Mutating a minibinder against a DUF5655 domain-containing protein

The target is a DUF5655 domain-containing protein from Bacillota, possibly just one domain of it. The site combines a hydrophobic loop and neighbouring strands with charged side chains on either side.

Target sequence: MALTRESFREEISKSSTFSNIFNKCSPDLQELLINLAVELSPYSCNEEGYVKNMTETSVRFEKPYLTGRKRQNYCMLTLRPKQKYIIVDVRTDGRPISSEILIPKNLGNRYNGGFEWHCFIIEDEREIEEAVRLVSKFYKG

Starting binder, 69 residues: PPITRAEGEAYLAELRTLARRGDEAAVRALRKRVIALFARAEDDDLWEDLRRQFRDLGSGDALYRRALQ

Structure prediction before any mutation:
Amino acid sequence: MALTRESFREEISKSSTFSNIFNKCSPDLQELLINLAVELSPYSCNEEGYVKNMTETSVRFEKPYLTGRKRQNYCMLTLRPKQKYIIVDVRTDGRPISSEILIPKNLGNRYNGGFEWHCFIIEDEREIEEAVRLVSKFYKG
Amino acid sequence: PPITRAEGEAYLAELRTLARRGDEAAVRALRKRVIALFARAEDDDLWEDLRRQFRDLGSGDALYRRALQ
């Protein structure tokens, strides 16, 4: 039903592109991604396993449609192996986003189809709960 | 308006000073302002650098640790 650590690892191994960058990451960064993705899985409407797809560097999540389309890309997790952190992108569509420990940056409407997005960085397991809180607010909006 | 490197680092220095003094109310107020200001860094490299400095400062700060818990 929900995305598990095992099923997520299987999805990574099946992706010839994403597995390359994942395998370059330290064990700690690999675990950070897995734990973050599992925690985000309740906030995905993808029918095949809670993630949309995997690119060369990123994992994408979709949310239910607000207008016109049945589902839409709203969250992306990008690995940065050398920097040892994850960039989290979230589609905000002009709604405010704020945190007491993370610093969301407005990407404007030029990114991923011209809709307003924000990004922030996490690099510590203890930041996962706050990241999920921020992203989950935009799942229904 | 965008925040410059010099301005961002001055805020971090002030935050560090307030934290060492133990002025918890002033620390919390400045943290809120700093987060809003750093989100407006003039470029992505500055934003990333100021974010890292803010995070590193908070790792030693008891208030930051409580916010994470």

At the start, binder helices 2, 3 and 4 cover target I101, I103 and I121, while helix 3 forms salt bridges to target K105 and to an acidic cluster of E123, D124 and E127. Every structure and binding outcome here is computed, not measured. Each variant is built on and compared with the best design so far, called the reference, and all mutations are in the binder.

1. Once V34I and W47Y are in place, the binder is predicted to bind more tightly. Position 34 in helix 2 has no steady target contact either way. In helix 3, Y47 keeps tryptophan's hydrogen bond to the target I103 backbone and its packing against K105 and I121, but trades C119 and F120 for packing on I103. The binder's A41 backbone also gains a hydrogen bond to K105. The smaller ring may fit better, though neither mutation is tested alone. Both carry forward.

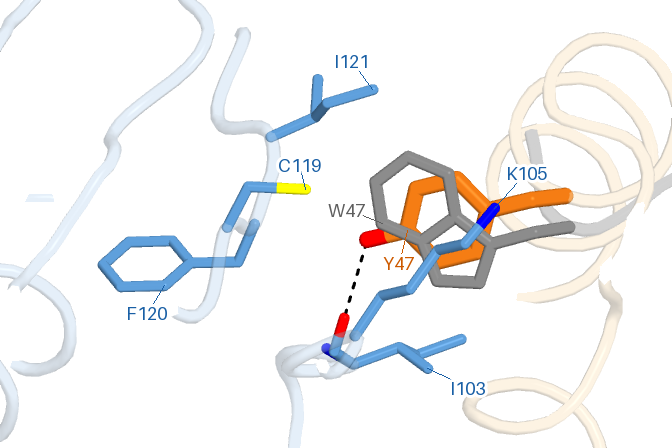
W47Y beside target I103, K105, C119, F120 and I121, with the old side chain gray, the new one orange and target residues blue. These views use one predicted model apiece and draw its polar contacts as dashes; a bond that most other predictions lack is treated as absent in the text.

2. In silico, the D43F/R51T variant's affinity declines sharply, and no reliable pose emerges. Loop residue D43 only grazes target K105, whereas R51 in helix 3 lies across target I103 and I121 and pairs with E123. Threonine has neither that reach nor that charge, a plausible cause. The reference stays.

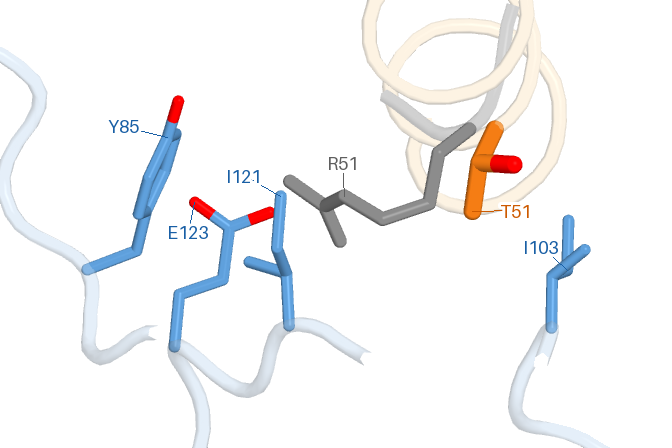
R51T overlaid on the reference pose, near target I103, I121 and E123.

3. For the A39G/G60N variant, predicted affinity rises. Position 39 in helix 2 skims target I103 through N106 as either alanine or glycine, and position 60 in helix 3 has no lasting target contact before or after. The contacts do not explain the gain. This becomes the reference.

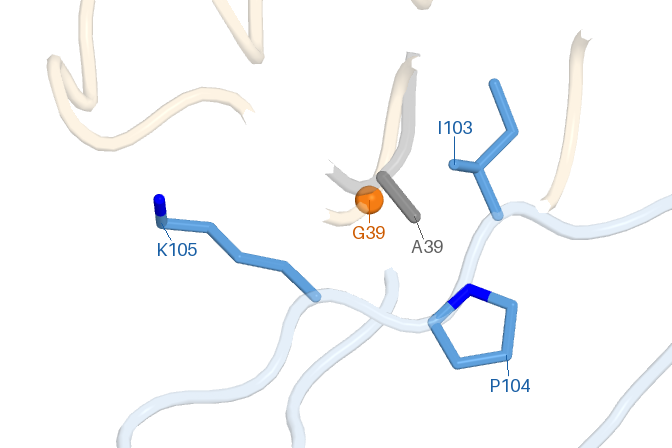
A39G beside target I103, P104 and K105.

4. The R51F/R55Y variant shows much poorer predicted binding and is dropped. In the reference, these helix 3 arginines face the target's acidic cluster, R51 pairing with E123 and R55 with E123, D124 and E127. The variant cannot be placed confidently, probably because aromatic rings offer packing but no positive charge.

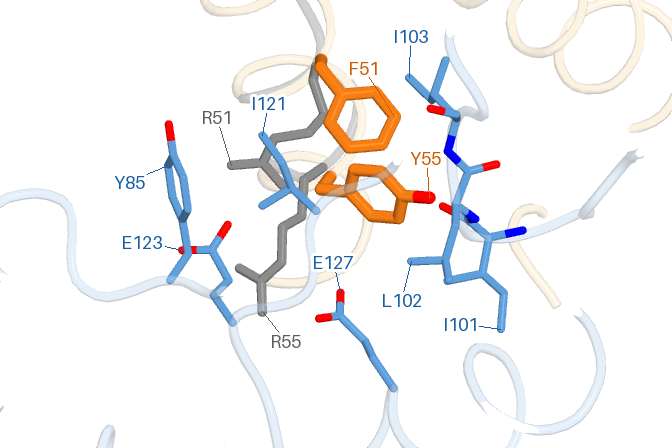
R51F and R55Y overlaid on the reference pose, near target I103, I121, E123 and E127.

5. Introducing Y47W and N60Q greatly lowers predicted affinity, leaving no dependable pose. Y47 holds target I103, K105 and I121, while N60 has no steady partner. Tryptophan does fit at 47 in the starting design, so its size alone is no explanation; Q60 or the intervening mutations may matter. Y47 and N60 stay.

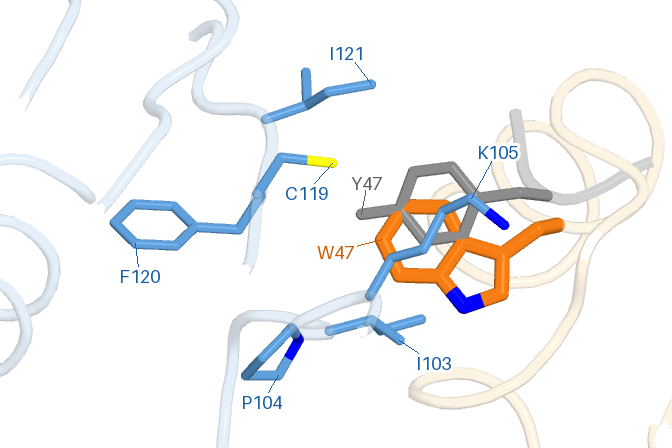
Y47W overlaid on the reference pose, near target I103, K105 and I121.

6. After R52E and N60D, modelled affinity is far lower and the pose is uncertain. R52 in helix 3 merely brushes target Y85, and N60 makes no stable contact, so lost contacts explain little. Added negative charge may be unfavorable near a partly acidic site. Neither mutation is kept.

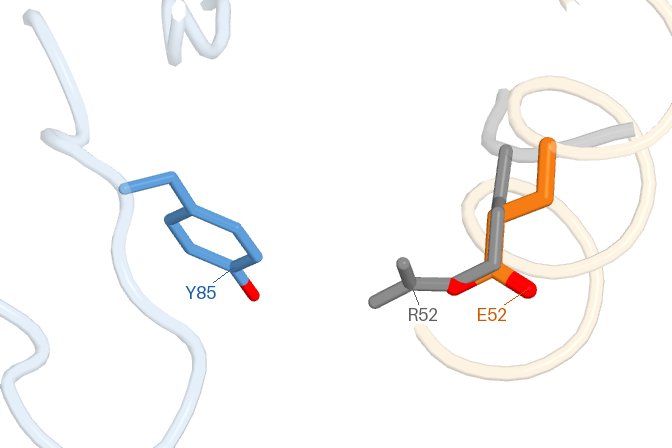
R52E overlaid on the reference pose, near target Y85.

7. Once A41P and E48L are made, the binder is predicted to bind far more loosely, with no settled pose. E48 in helix 3 forms a salt bridge with target R80 and a hydrogen bond to Y85, neither of which leucine can make. Proline may also distort the loop where the A41 backbone meets target K105. The reference stands.

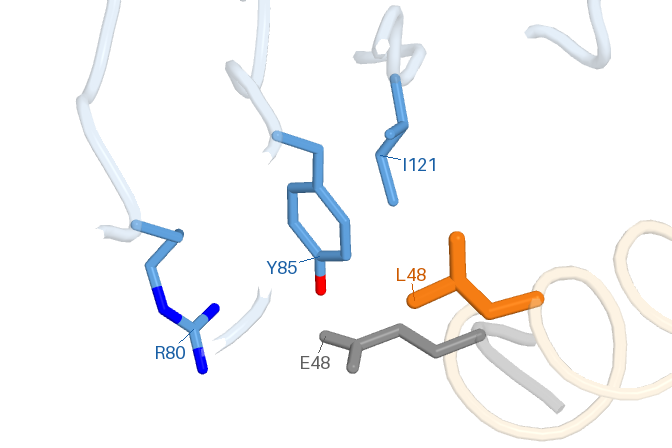
E48L overlaid on the reference pose, near target R80, Y85 and I121.

8. In silico, the I35E/A41D variant's affinity drops steeply, and it is set aside without a trustworthy pose. I35 in helix 2 rests against target E100 and I103, so glutamate would sit beside both a like charge and a hydrophobic side chain. That seems costly, though aspartate could also disturb the loop's hydrogen bond to target K105.

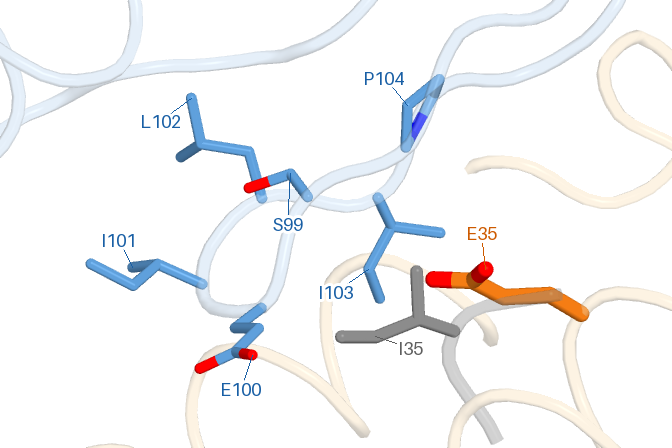
I35E overlaid on the reference pose, near target E100, I101 and I103.

9. For the Y47D/E48Y variant, predicted affinity falls a long way. No clear pose shows the new contacts, but aspartate lacks the ring that Y47 lays against target I103, K105 and I121, and tyrosine at 48 cannot form the salt bridge to target R80. Either loss could be responsible, and both mutations are discarded.

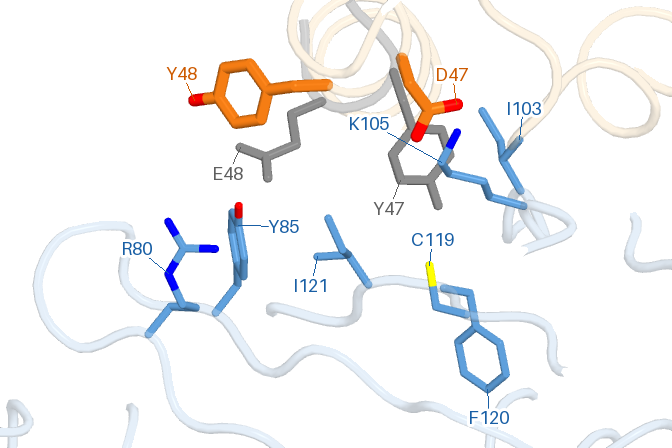
Y47D and E48Y overlaid on the reference pose, near target R80, Y85, I103, K105 and I121.

10. The A41R/E42K variant shows far weaker computed binding and no reliable placement. Both positions lie in the binder loop beside target K105, which hydrogen-bonds to the A41 backbone and lightly touches E42. Making this loop positive plausibly repels the lysine. The reference is unchanged.

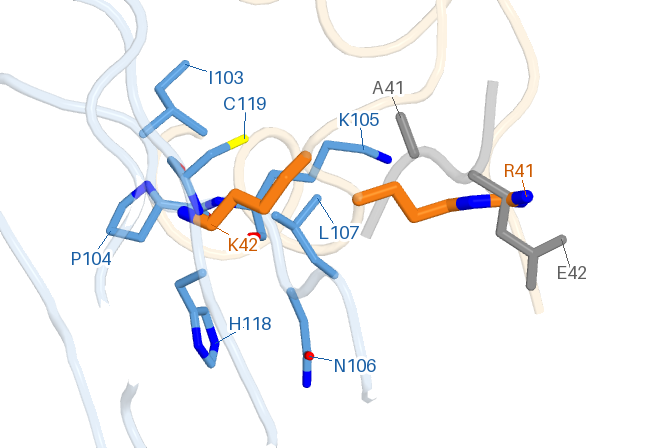
A41R and E42K overlaid on the reference pose, near target P104, K105 and N106.

11. Introducing D44L and E48F sharply lowers expected affinity and leaves the pose in doubt. In the reference, D44 in helix 3 pairs with target K105 and R110, while E48 engages R80 and Y85. Hydrophobic replacements probably leave these polar groups without partners. Both acids are retained.

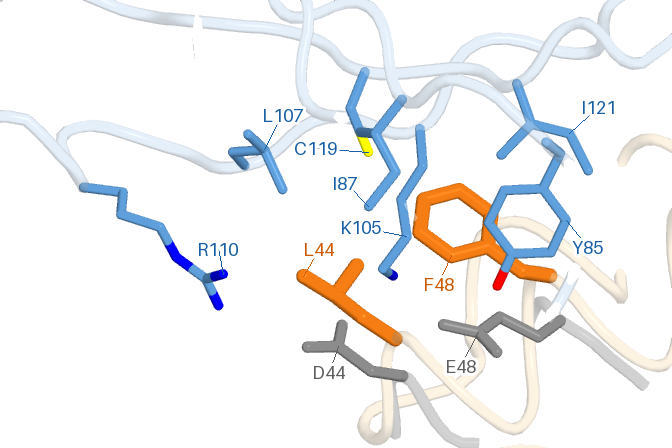
D44L and E48F near target Y85, K105, R110 and I121.

12. After E48P and L63E, predicted affinity is much lower, with no convincing complex. Proline removes the carboxylate that binds target R80 and Y85 and may bend helix 3. L63 in helix 4 has no steady target contact, although a charge there could affect the binder's fold. Neither carries forward.

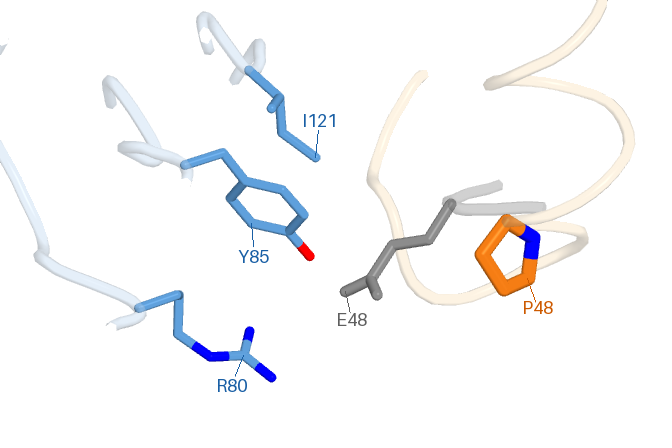
E48P overlaid on the reference pose, near target R80, Y85 and I121.

13. With L57I and L63V in place, the binder is predicted to hold the target more tightly. Neither position, in helices 3 and 4 respectively, contacts the target consistently before or after. However, binder L68 regains the packing against target I101 that it has in the starting design. These conservative swaps may adjust how helix 4 sits. The variant becomes the reference.

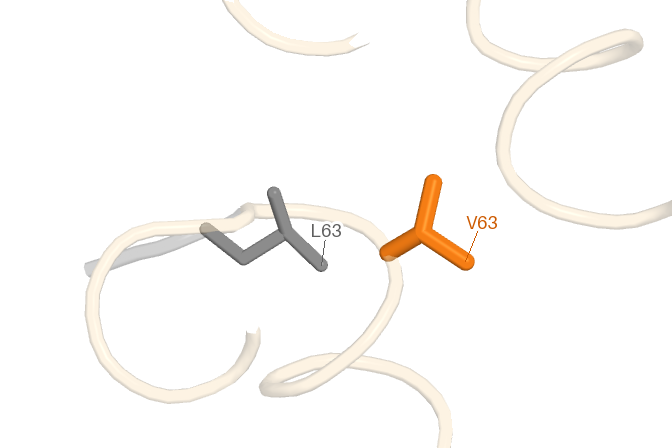
L63V with the old binder overlaid on the new pose and no target residue close enough to draw.

14. In silico, the I35Q/E42Y variant's affinity falls far below the reference's, and its pose is unresolved. I35 now packs against target E100, I101 and I103, a largely hydrophobic surface that polar glutamine probably suits less well. Tyrosine at 42 also removes a negative charge near target K105. Both are dropped.

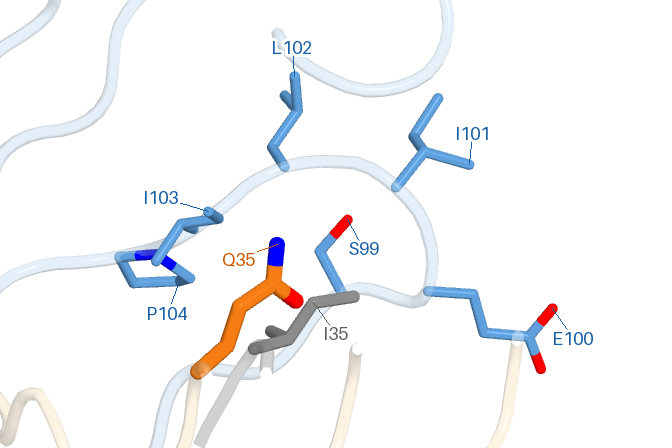
I35Q overlaid on the reference pose, near target E100, I101 and I103.

15. For the E48P/A67L variant, computed affinity falls heavily, with no credible pose. A67 in helix 4 only just reaches target I101, and leucine might crowd it. E48P again removes the group that binds target R80 and Y85. Its poor showing with different partners makes it the likelier cause, without isolating it. The reference holds.

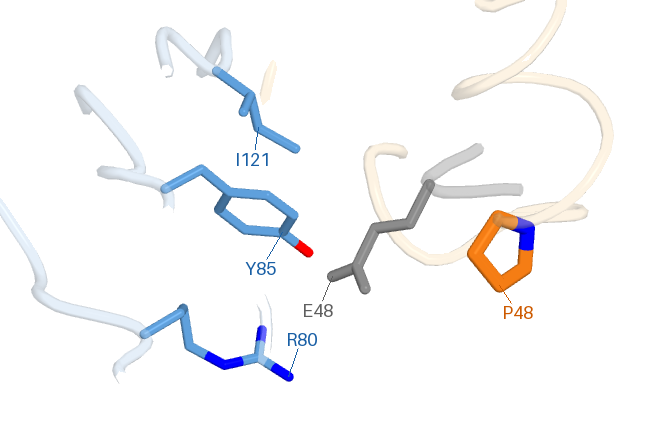
E48P overlaid on the reference pose, beside target R80, Y85 and I121.

16. The I35K/N60P variant shows much poorer modelled binding and cannot be positioned reliably. Lysine could in principle pair with target E100, but it brings a charge to where I35 covers I101 and I103. Proline at 60 may separately disrupt helix 3. Neither is kept.

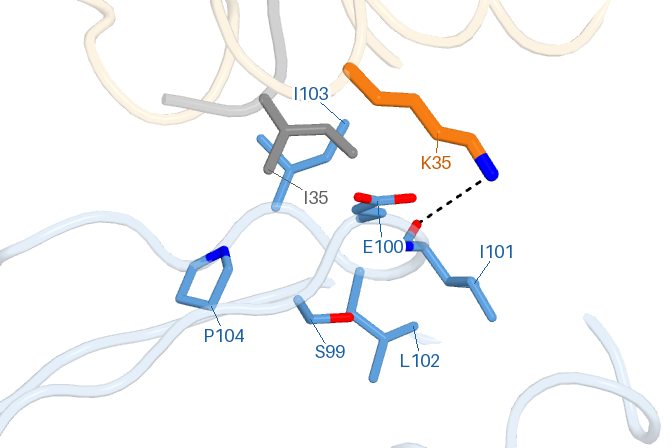
I35K near target E100, I101 and I103.

17. Introducing F38L and R51M greatly reduces predicted affinity, and no firm pose results. F38 in helix 2 and R51 both lean on target I103. Leucine offers less surface than phenylalanine, and methionine mimics arginine's aliphatic stem but cannot form its salt bridge to target E123. Hydrophobicity alone appears insufficient for this pair, and the reference stays.

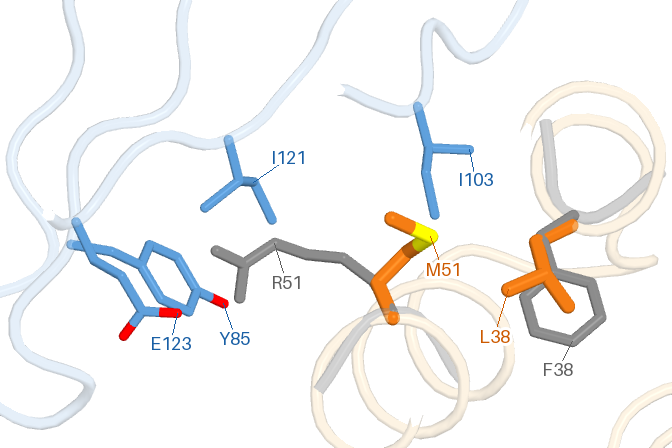
F38L and R51M overlaid on the reference pose, near target I103, I121 and E123.

18. After R31K and A41I, predicted affinity is about the same. R31 in helix 2 hydrogen-bonds to the target E100 backbone, whereas K31 hardly reaches that residue. I41 keeps the backbone hydrogen bond to target K105, and binder L68 loses its packing on I101. Either these losses cost little or something offsets them. The reference is retained.

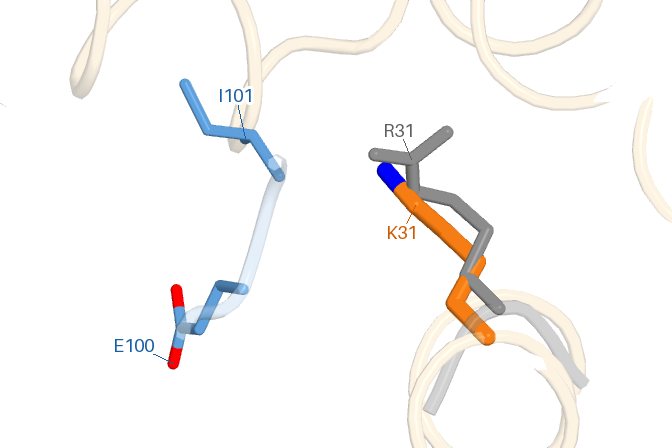
R31K beside target E100 and I101.

The best design is variant 13, which carries V34I, A39G, W47Y, L57I, G60N and L63V. It is predicted to bind far better than the start, and its interface is modelled with confidence.

Final sequence: PPITRAEGEAYLAELRTLARRGDEAAVRALRKRIIALFGRAEDDDLYEDLRRQFRDIGSNDAVYRRALQ

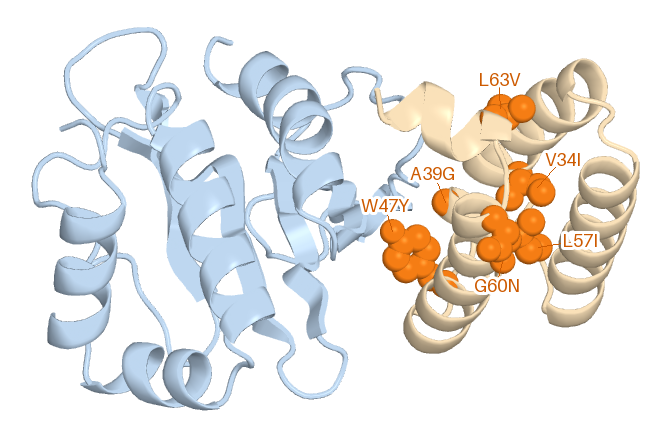
The final complex, with the target pale blue, the binder pale orange and side chains that differ from the start as orange spheres.

Because the mutations come in pairs, preferences at single positions are inferences. The predictions favor hydrophobic cover for target I101 and I103, supplied by binder I35, F38, F54, Y64 and L68. They also favor an aromatic hydrogen-bond donor at 47, tyrosine in the best design, which meets the I103 backbone while packing against K105 and I121.

Around that core, they favor matched charges: acidic binder D44 for target K105 and R110, acidic E48 for R80 and Y85, and long, basic R51 and R55 for the cluster around E123. Binder position 41 works through its backbone and appears to accept alanine or isoleucine. Modest changes outside the main contacts feature in every predicted gain, so they are worth exploring.

The predictions argue against polar or charged residues at 35, a positive loop at 41 and 42, proline within helix 3, and giving up the ring at 47 or the charges at 44, 48, 51 and 55.